Engineer: A glutamate on one helix of the target, a P-II family nitrogen regulator from an Omnitrophica bacterium, meets every binding loop of our starting nanobody.

The target sequence is: MELLIIILNREDYLQKILSLLVEAGVKGATIINSEGLGHFLAYEVPIFAGLRHLIGERKGANRTILAVIEEEVFSKFKELLHEEEIDFTQSQTGIIVTIPIKEVIKHKP

The starting nanobody is: EVQLVESGGGLVQPGGSLRLSCVGSGRGFEDYSVGWYRQAPGQEPEFLARIFVLGFTSYADSVKGRFTISRDLAKSTVYLQMDYLKPEDTAVYYCNARNSALDLEAWGQGTQVTVSS

Folding the sequences together gives this model.
Amino acid sequence: MELLIIILNREDYLQKILSLLVEAGVKGATIINSEGLGHFLAYEVPIFAGLRHLIGERKGANRTILAVIEEEVFSKFKELLHEEEIDFTQSQTGIIVTIPIKEVIKHKP
Amino acid sequence: EVQLVESGGGLVQPGGSLRLSCVGSGRGFEDYSVGWYRQAPGQEPEFLARIFVLGFTSYADSVKGRFTISRDLAKSTVYLQMDYLKPEDTAVYYCNARNSALDLEAWGQGTQVTVSS
Repeated sequence: MELLIIILNREDYLQKILSLLVEAGVKGATIINSEGLGHFLAYEVPIFAGLRHLIGERKGANRTILAVIEEEVFSKFKELLHEEEIDFTQSQTGIIVTIPIKEVIKHKP
Repeated sequence: EVQLVESGGGLVQPGGSLRLSCVGSGRGFEDYSVGWYRQAPGQEPEFLARIFVLGFTSYADSVKGRFTISRDLAKSTVYLQMDYLKPEDTAVYYCNARNSALDLEAWGQGTQVTVSS
């Protein structure tokens, strides 16, 4: 069991990424409106307003997607991302991280 | 398992249109993504379009703007609308249903599309 964390800077990818998570067998996910440090500095702190040319003109912040998944689900998700040509190594796309889970407590029907 | 039957192929003039149908039967068809592929003689199969379970669509660059994939869940049918057809679109067209979470996949037997004057 792993905690999947997706920090997504490309809002135009959101619907596709959620669709691919479902295809891979994700049972549930939480989507959080979030903000990166660079965006906060560029738009909320006047002396850093010059950073706007580096991070672009995005409305709002980024998105953070959390899901508790099996390792098999993550492997399928990565294959689907590659198939759909979504590349998180490209600038301003985001970050995907997985963290091993020691214990999970949830409803089991 | 799911089974797929394609229909709607035939002979059409260049610039014409056709709509292909892929009818799915079997348990859980609504949980499969469905894609269209084509293969001309002596060539490798080519991906055209896919509609995902949540309704998002993906297209190959070669057909963007001319082909449209859609799904009618009530009729268990996926359509491929093909407009402005060219002789290069001549091929056997196959639908493919895939449930990646369960490692399940099905193919139809294909329908011939011929674009010629």

Analyst: That is target Glu23, with each chain numbered sequentially rather than by an antibody scheme. All structures here are modeled, and the binding outcomes are predictions drawn from them, not measurements. Each round modifies the best design so far, the parent sequence.

Engineer: The first round is F52H+R98K. Binder Phe52, in CDR2, rests against target Ser19, Leu20, Glu23 and Glu84, while Arg98, in CDR3, forms a salt bridge with target Glu83. What happens?

Analyst: The pair is predicted to be harmless but no help, so the parent sequence stays. His52 hydrogen-bonds to target Glu23 and Glu84, and Lys98 keeps the salt bridge. The new polar contacts may just offset the lost packing.

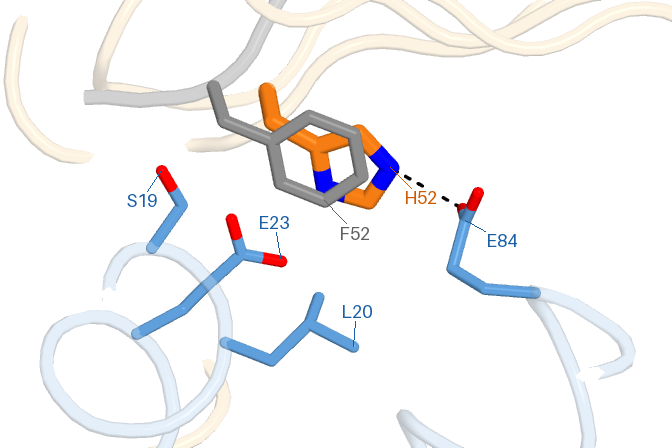
F52H beside target Ser19, Leu20, Glu23 and Glu84, with the old side chain gray, the new one orange and the target blue. Throughout, dashed lines are the polar contacts of just the one model drawn; the text goes by what most predictions agree on, which may be fewer bonds.

Engineer: What about S58E+D103W? Binder Ser58 in CDR2 hydrogen-bonds to target Glu84, and Asp103 in CDR3 pairs with target Lys76, near the like-charged Glu72.

Analyst: Predicted binding is much weaker, and the nanobody cannot be placed reliably. A glutamate facing Glu84 may be repelled, and tryptophan cannot keep a salt bridge, so either could be responsible.

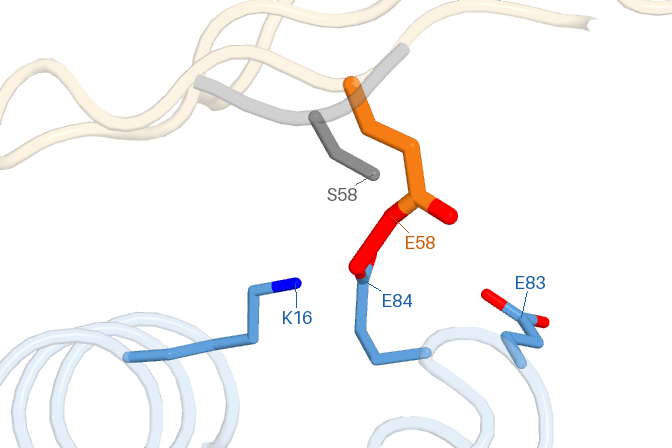
S58E near target Lys16, Glu83 and Glu84.

Engineer: F52R+S58N replaces the binder's ring between target Glu23 and Glu84, along with the serine bonded to Glu84. How does it fare?

Analyst: It is predicted to bind more tightly and becomes the parent sequence. Arg52 forms salt bridges with target Glu23, Glu83 and Glu84 while still touching Leu20, and Asn58 lies against Glu84. Nearby, binder Phe56 gains contact with target Ser19, and binder Leu54 loses target Val22. A long, positive side chain plausibly suits this acidic cluster, though neither substitution is tested alone.

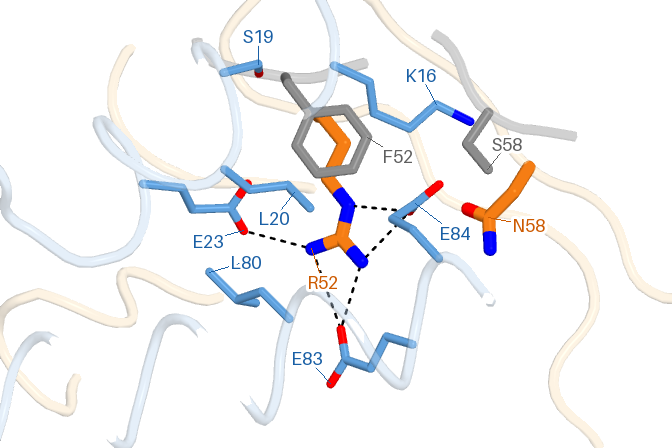
F52R+S58N among target residues including Leu20, Glu23, Glu83 and Glu84.

Engineer: And D31S? Binder Asp31, in CDR1, has no lasting contact with the target.

Analyst: Predicted binding is essentially unchanged, and the substitution is not kept. Ser31 also stays clear of the target, which probably explains it.

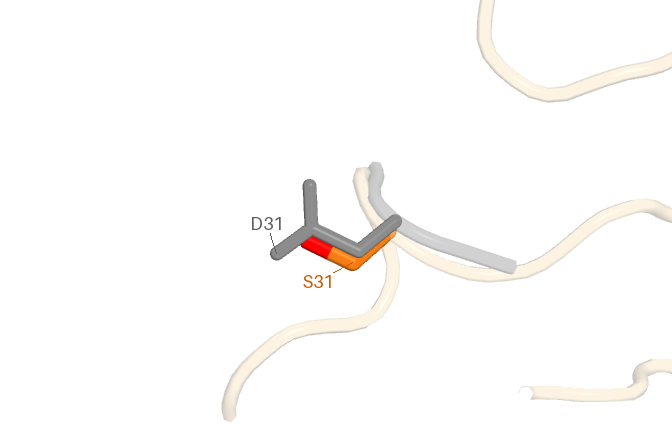
D31S, with no target residue close enough to draw.

Engineer: N58L changes the binder asparagine lying against target Glu84. What is the effect?

Analyst: It is computed to be favorable, so Leu58 joins the parent sequence. It touches target Glu83 as well as Glu84. Glutamate has a hydrocarbon stretch behind its charged tip, and leucine may fit against that, even on an acidic surface.

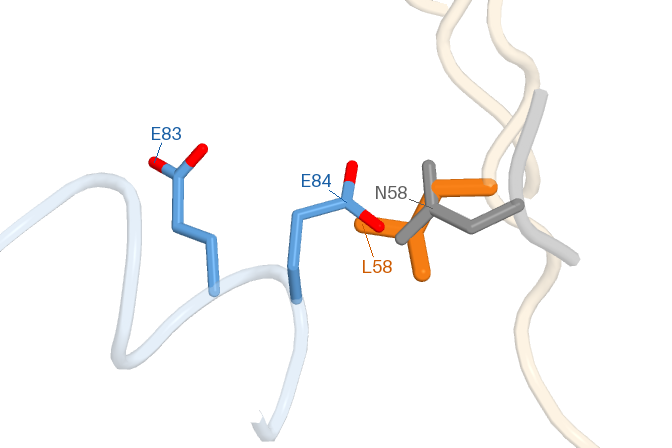
N58L beside target Glu83 and Glu84.

Engineer: Next is F56A+L58F. Binder Phe56 covers target Gln15, Lys16 and Ser19, and Leu58 meets target Glu83 and Glu84.

Analyst: The predicted effect is strongly negative, with no dependable arrangement of the complex. Alanine may leave that stretch of helix uncovered, or phenylalanine may be too bulky at position 58.

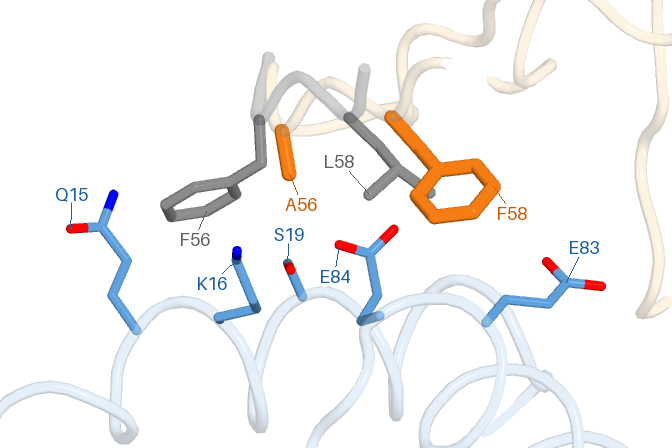
F56A+L58F with target Gln15, Lys16, Ser19, Glu83 and Glu84.

Engineer: How about R52N+R98N? Binder Arg52 bridges to target Glu23, Glu83 and Glu84, and binder Arg98 also pairs with Glu83.

Analyst: This variant is predicted to bind far more weakly, and its position on the target is uncertain. Asparagine is short and neutral, so the likely cost is the loss of positive charge facing the glutamates.

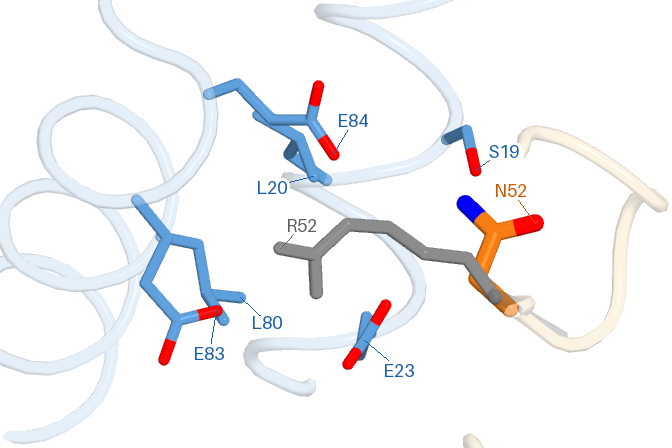
R52N laid onto the parent's pose, near target Leu20, Glu23, Glu83 and Glu84.

Engineer: A101Y is in CDR3, where the backbone of binder Ala101 hydrogen-bonds to the backbone of target Glu23 and to target Lys76. What does tyrosine do?

Analyst: It is predicted to be very harmful. Tyr101 keeps the Glu23 bond, touches target Gly25 and Lys27, and hydrogen-bonds to Lys27, but the Lys76 bond is gone. The ring may displace a closely fitted loop, at a cost its added contacts do not repay.

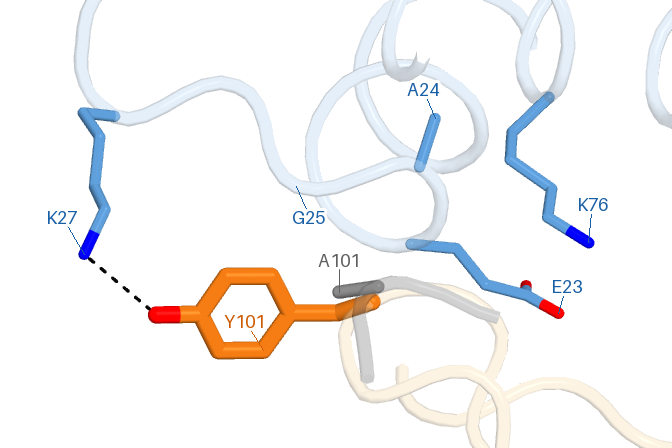
A101Y with target Glu23, Ala24, Gly25, Lys27 and Lys76.

Engineer: Consider L54Y+F56D in CDR2. Binder Leu54 now touches target Ser19, and Phe56 lies along target Gln15, Lys16 and Ser19.

Analyst: The pair is computed to be highly unfavorable, and no trustworthy placement emerges. Aspartate could in principle pair with Lys16, but it lacks the ring's broad surface and adds negative charge near an acidic site. Tyrosine's bulk may also contribute.

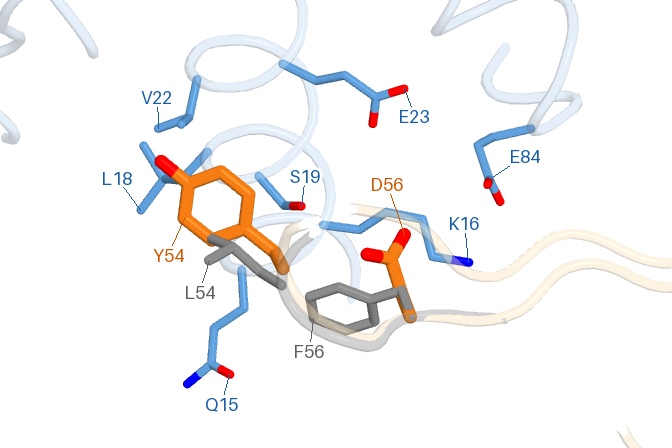
L54Y+F56D laid onto the parent's pose, near target Gln15, Lys16, Ser19 and Val22.

Engineer: What of D31S+S100T? Binder Asp31 is away from the interface, while Ser100 in CDR3 touches target Glu23 and bonds through its backbone to target Lys76.

Analyst: Predicted binding is stronger, and both substitutions enter the parent sequence. Thr100 keeps those contacts and also presses against Lys76, while Ser31 makes no steady contact. Since D31S alone makes little difference earlier, threonine's extra methyl group is the likely source of the gain.

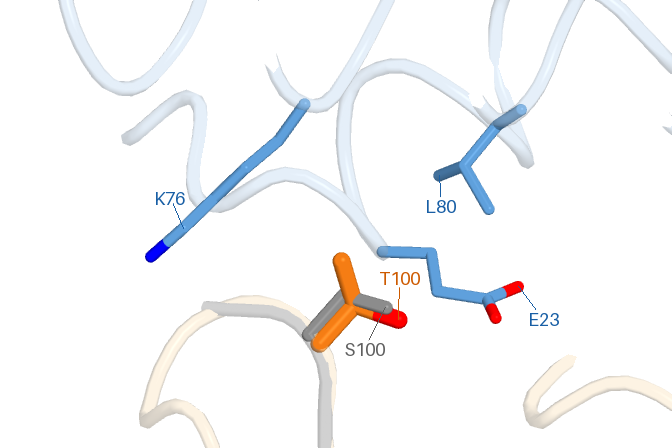
S100T beside target Glu23, Lys76 and Leu80.

Engineer: F56Y+A101L alters the binder's ring over target Gln15, Lys16 and Ser19, and the alanine bonded to target Glu23 and Lys76. What follows?

Analyst: Much weaker predicted binding, in a complex too uncertain to read contacts from. Crowding by leucine would agree with the A101Y result, so this says little about whether position 56 accepts tyrosine.

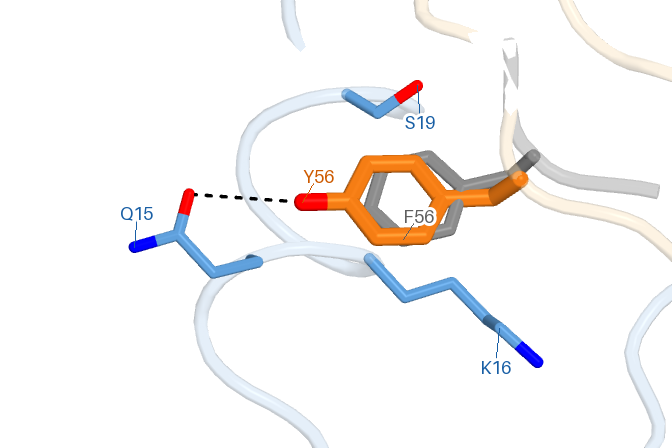
F56Y with target Gln15, Lys16 and Ser19.

Engineer: Then V34M+T100A. Binder Val34 in CDR1 has no stable target contact, and Thr100 sits against target Glu23 and Lys76.

Analyst: The predicted effect is negative. Ala100 retains the backbone bond to Lys76 but loses the packing, and Met34 stays off the target. That fits a useful role for threonine's side chain, although methionine could also disturb the nanobody internally.

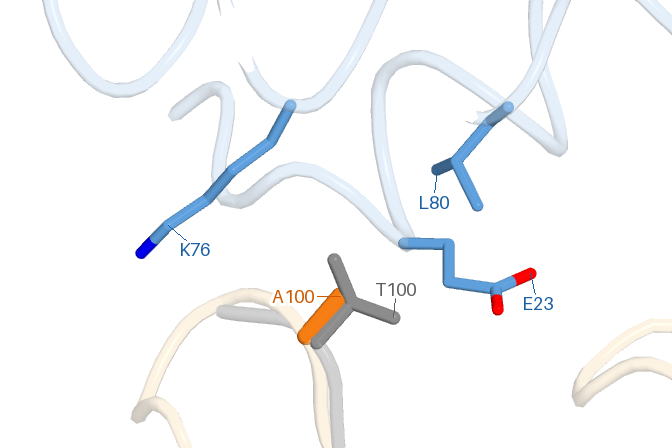
T100A near target Glu23, Lys76 and Leu80.

Engineer: How does R50K+V53K do? In CDR2, binder Arg50 makes no consistent contact, and Val53 only grazes target Glu23.

Analyst: It is predicted to bind more weakly. Lys50 gains a salt bridge with target Glu83, and Lys53 brushes target Val22. These contacts do not explain the decline, but they caution against assuming that any new salt bridge helps.

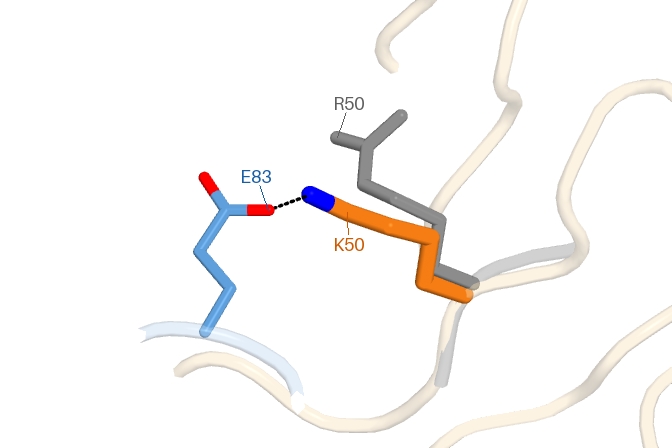
R50K beside target Glu83.

Engineer: Take R52H+A101M. Binder Arg52 touches target Leu20 and pairs with Glu23, Glu83 and Glu84, while the backbone of binder Ala101 bonds to target Glu23 and Lys76.

Analyst: Together they are predicted to be very harmful, leaving the nanobody without a reliable placement. Histidine is shorter than arginine and mostly neutral, so it probably cannot replace those salt bridges. Yet His52 is tolerated in the first round, which suggests that methionine's bulk at position 101 contributes too.

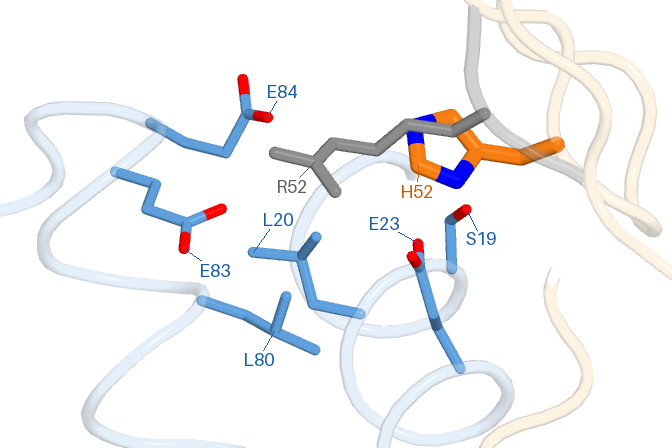
R52H near target Leu20, Glu23, Glu83 and Glu84.

Engineer: R98Y+D103Q changes the CDR3 residues that form salt bridges, binder Arg98 with target Glu83 and binder Asp103 with target Lys76. What is the result?

Analyst: It is computed to be very unfavorable. Tyr98 has no steady partner, and Gln103 merely rests on Lys76. Binder Thr100 gains a hydrogen bond to target Glu23 and contact with Leu80, but loses its backbone bond to Lys76. The charge pairs probably help position the loop, though their separate shares are unknown.

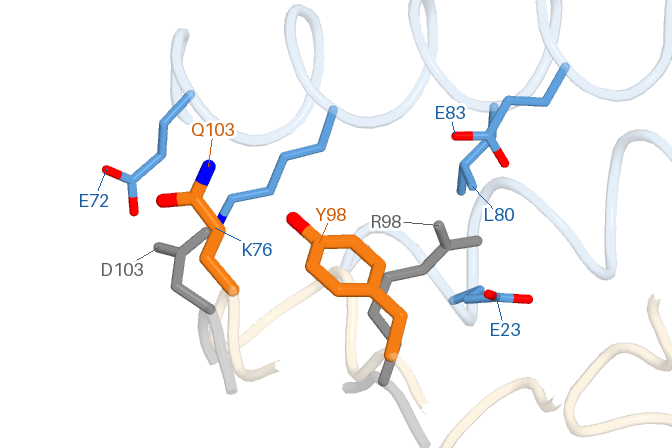
R98Y+D103Q with target Glu23, Glu72, Lys76, Leu80 and Glu83.

Engineer: What does R52N+F56T do? Binder Arg52 reaches target Glu23, Glu83 and Glu84, and binder Phe56 lies over target Gln15, Lys16 and Ser19.

Analyst: Predicted binding is far weaker, and the arrangement of the complex is unclear. Small, neutral side chains probably sacrifice both the charge pairing and the cover over the helix, but the two effects cannot be separated.

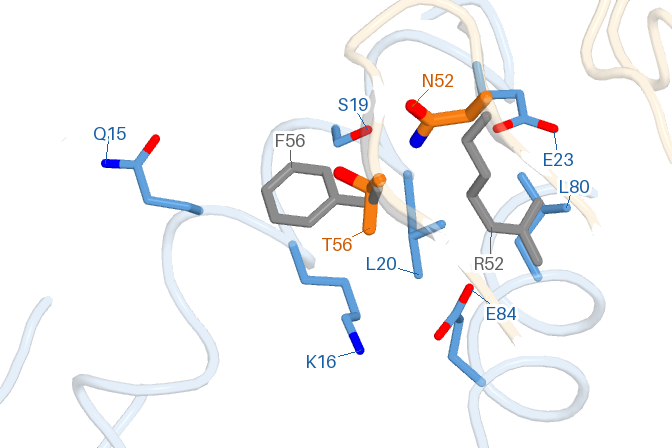
R52N+F56T laid onto the parent's pose, near target Gln15, Lys16, Ser19, Glu23 and Glu84.

Engineer: And R52K+L54F? Binder Arg52 sits among the same target glutamates, and binder Leu54 rests against target Ser19.

Analyst: The predicted effect is strongly negative, with no convincing fit to the target. Lysine keeps the charge but lacks arginine's broad, flat tip, which may be needed to engage several glutamates at once. Alternatively, position 54 may have no room for a ring, which would also fit the round with L54Y.

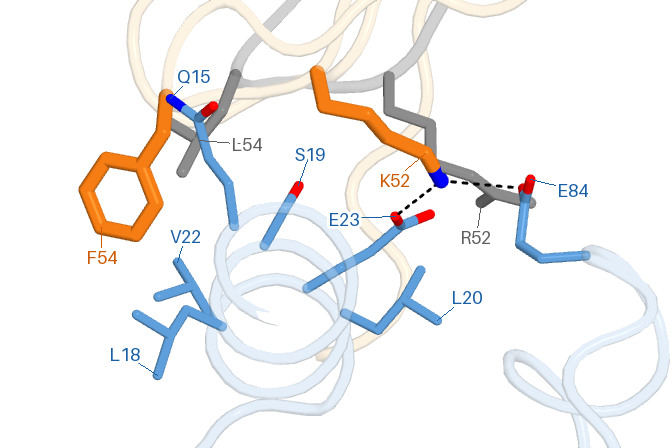
R52K+L54F near target Ser19, Leu20, Val22, Glu23 and Glu84.

Engineer: Which design is best overall?

Analyst: The one carrying D31S+F52R+S58L+S100T relative to the start. It is predicted to bind much more tightly than the starting nanobody, although confidence in its modeled interface is only moderate.

Its sequence is: EVQLVESGGGLVQPGGSLRLSCVGSGRGFESYSVGWYRQAPGQEPEFLARIRVLGFTLYADSVKGRFTISRDLAKSTVYLQMDYLKPEDTAVYYCNARNTALDLEAWGQGTQVTVSS

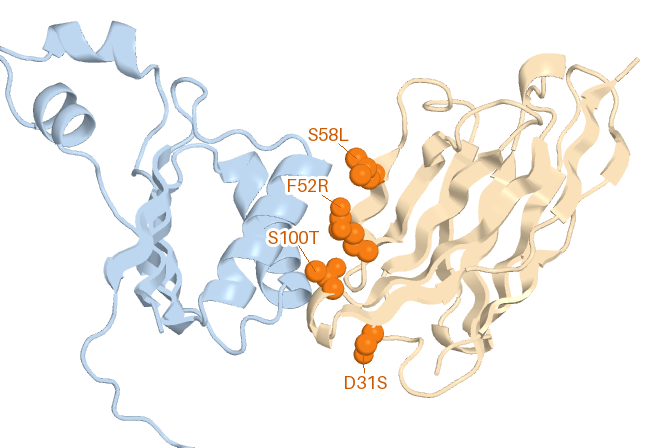
The whole final complex, with the target pale blue, the binder pale orange and the side chains that differ from the start as orange spheres.

Engineer: So what does this target want from a binder?

Analyst: The predictions favor well-placed positive charge facing target Glu23, Glu83 and Glu84. Binder Arg52 reaches that whole cluster, Arg98 pairs with Glu83, and Ser33 adds a hydrogen bond to Glu23. Around them, the predictions favor nonpolar cover: binder Phe56 over target Gln15, Lys16 and Ser19, Leu54 on Ser19, and Leu58 against Glu84. In CDR3, they favor threonine at 100 and a small alanine at 101, close to target Glu23 and Lys76, with binder Asp103 as the lysine's charged partner.

The clearest thing to avoid is bulk at binder position 101. The predictions also lean against giving up Arg52, removing the charges at 98 and 103, shrinking Phe56, placing acids at 56 or 58, and adding rings at 54 or 58. Those cautions come from paired substitutions, so each is less certain on its own.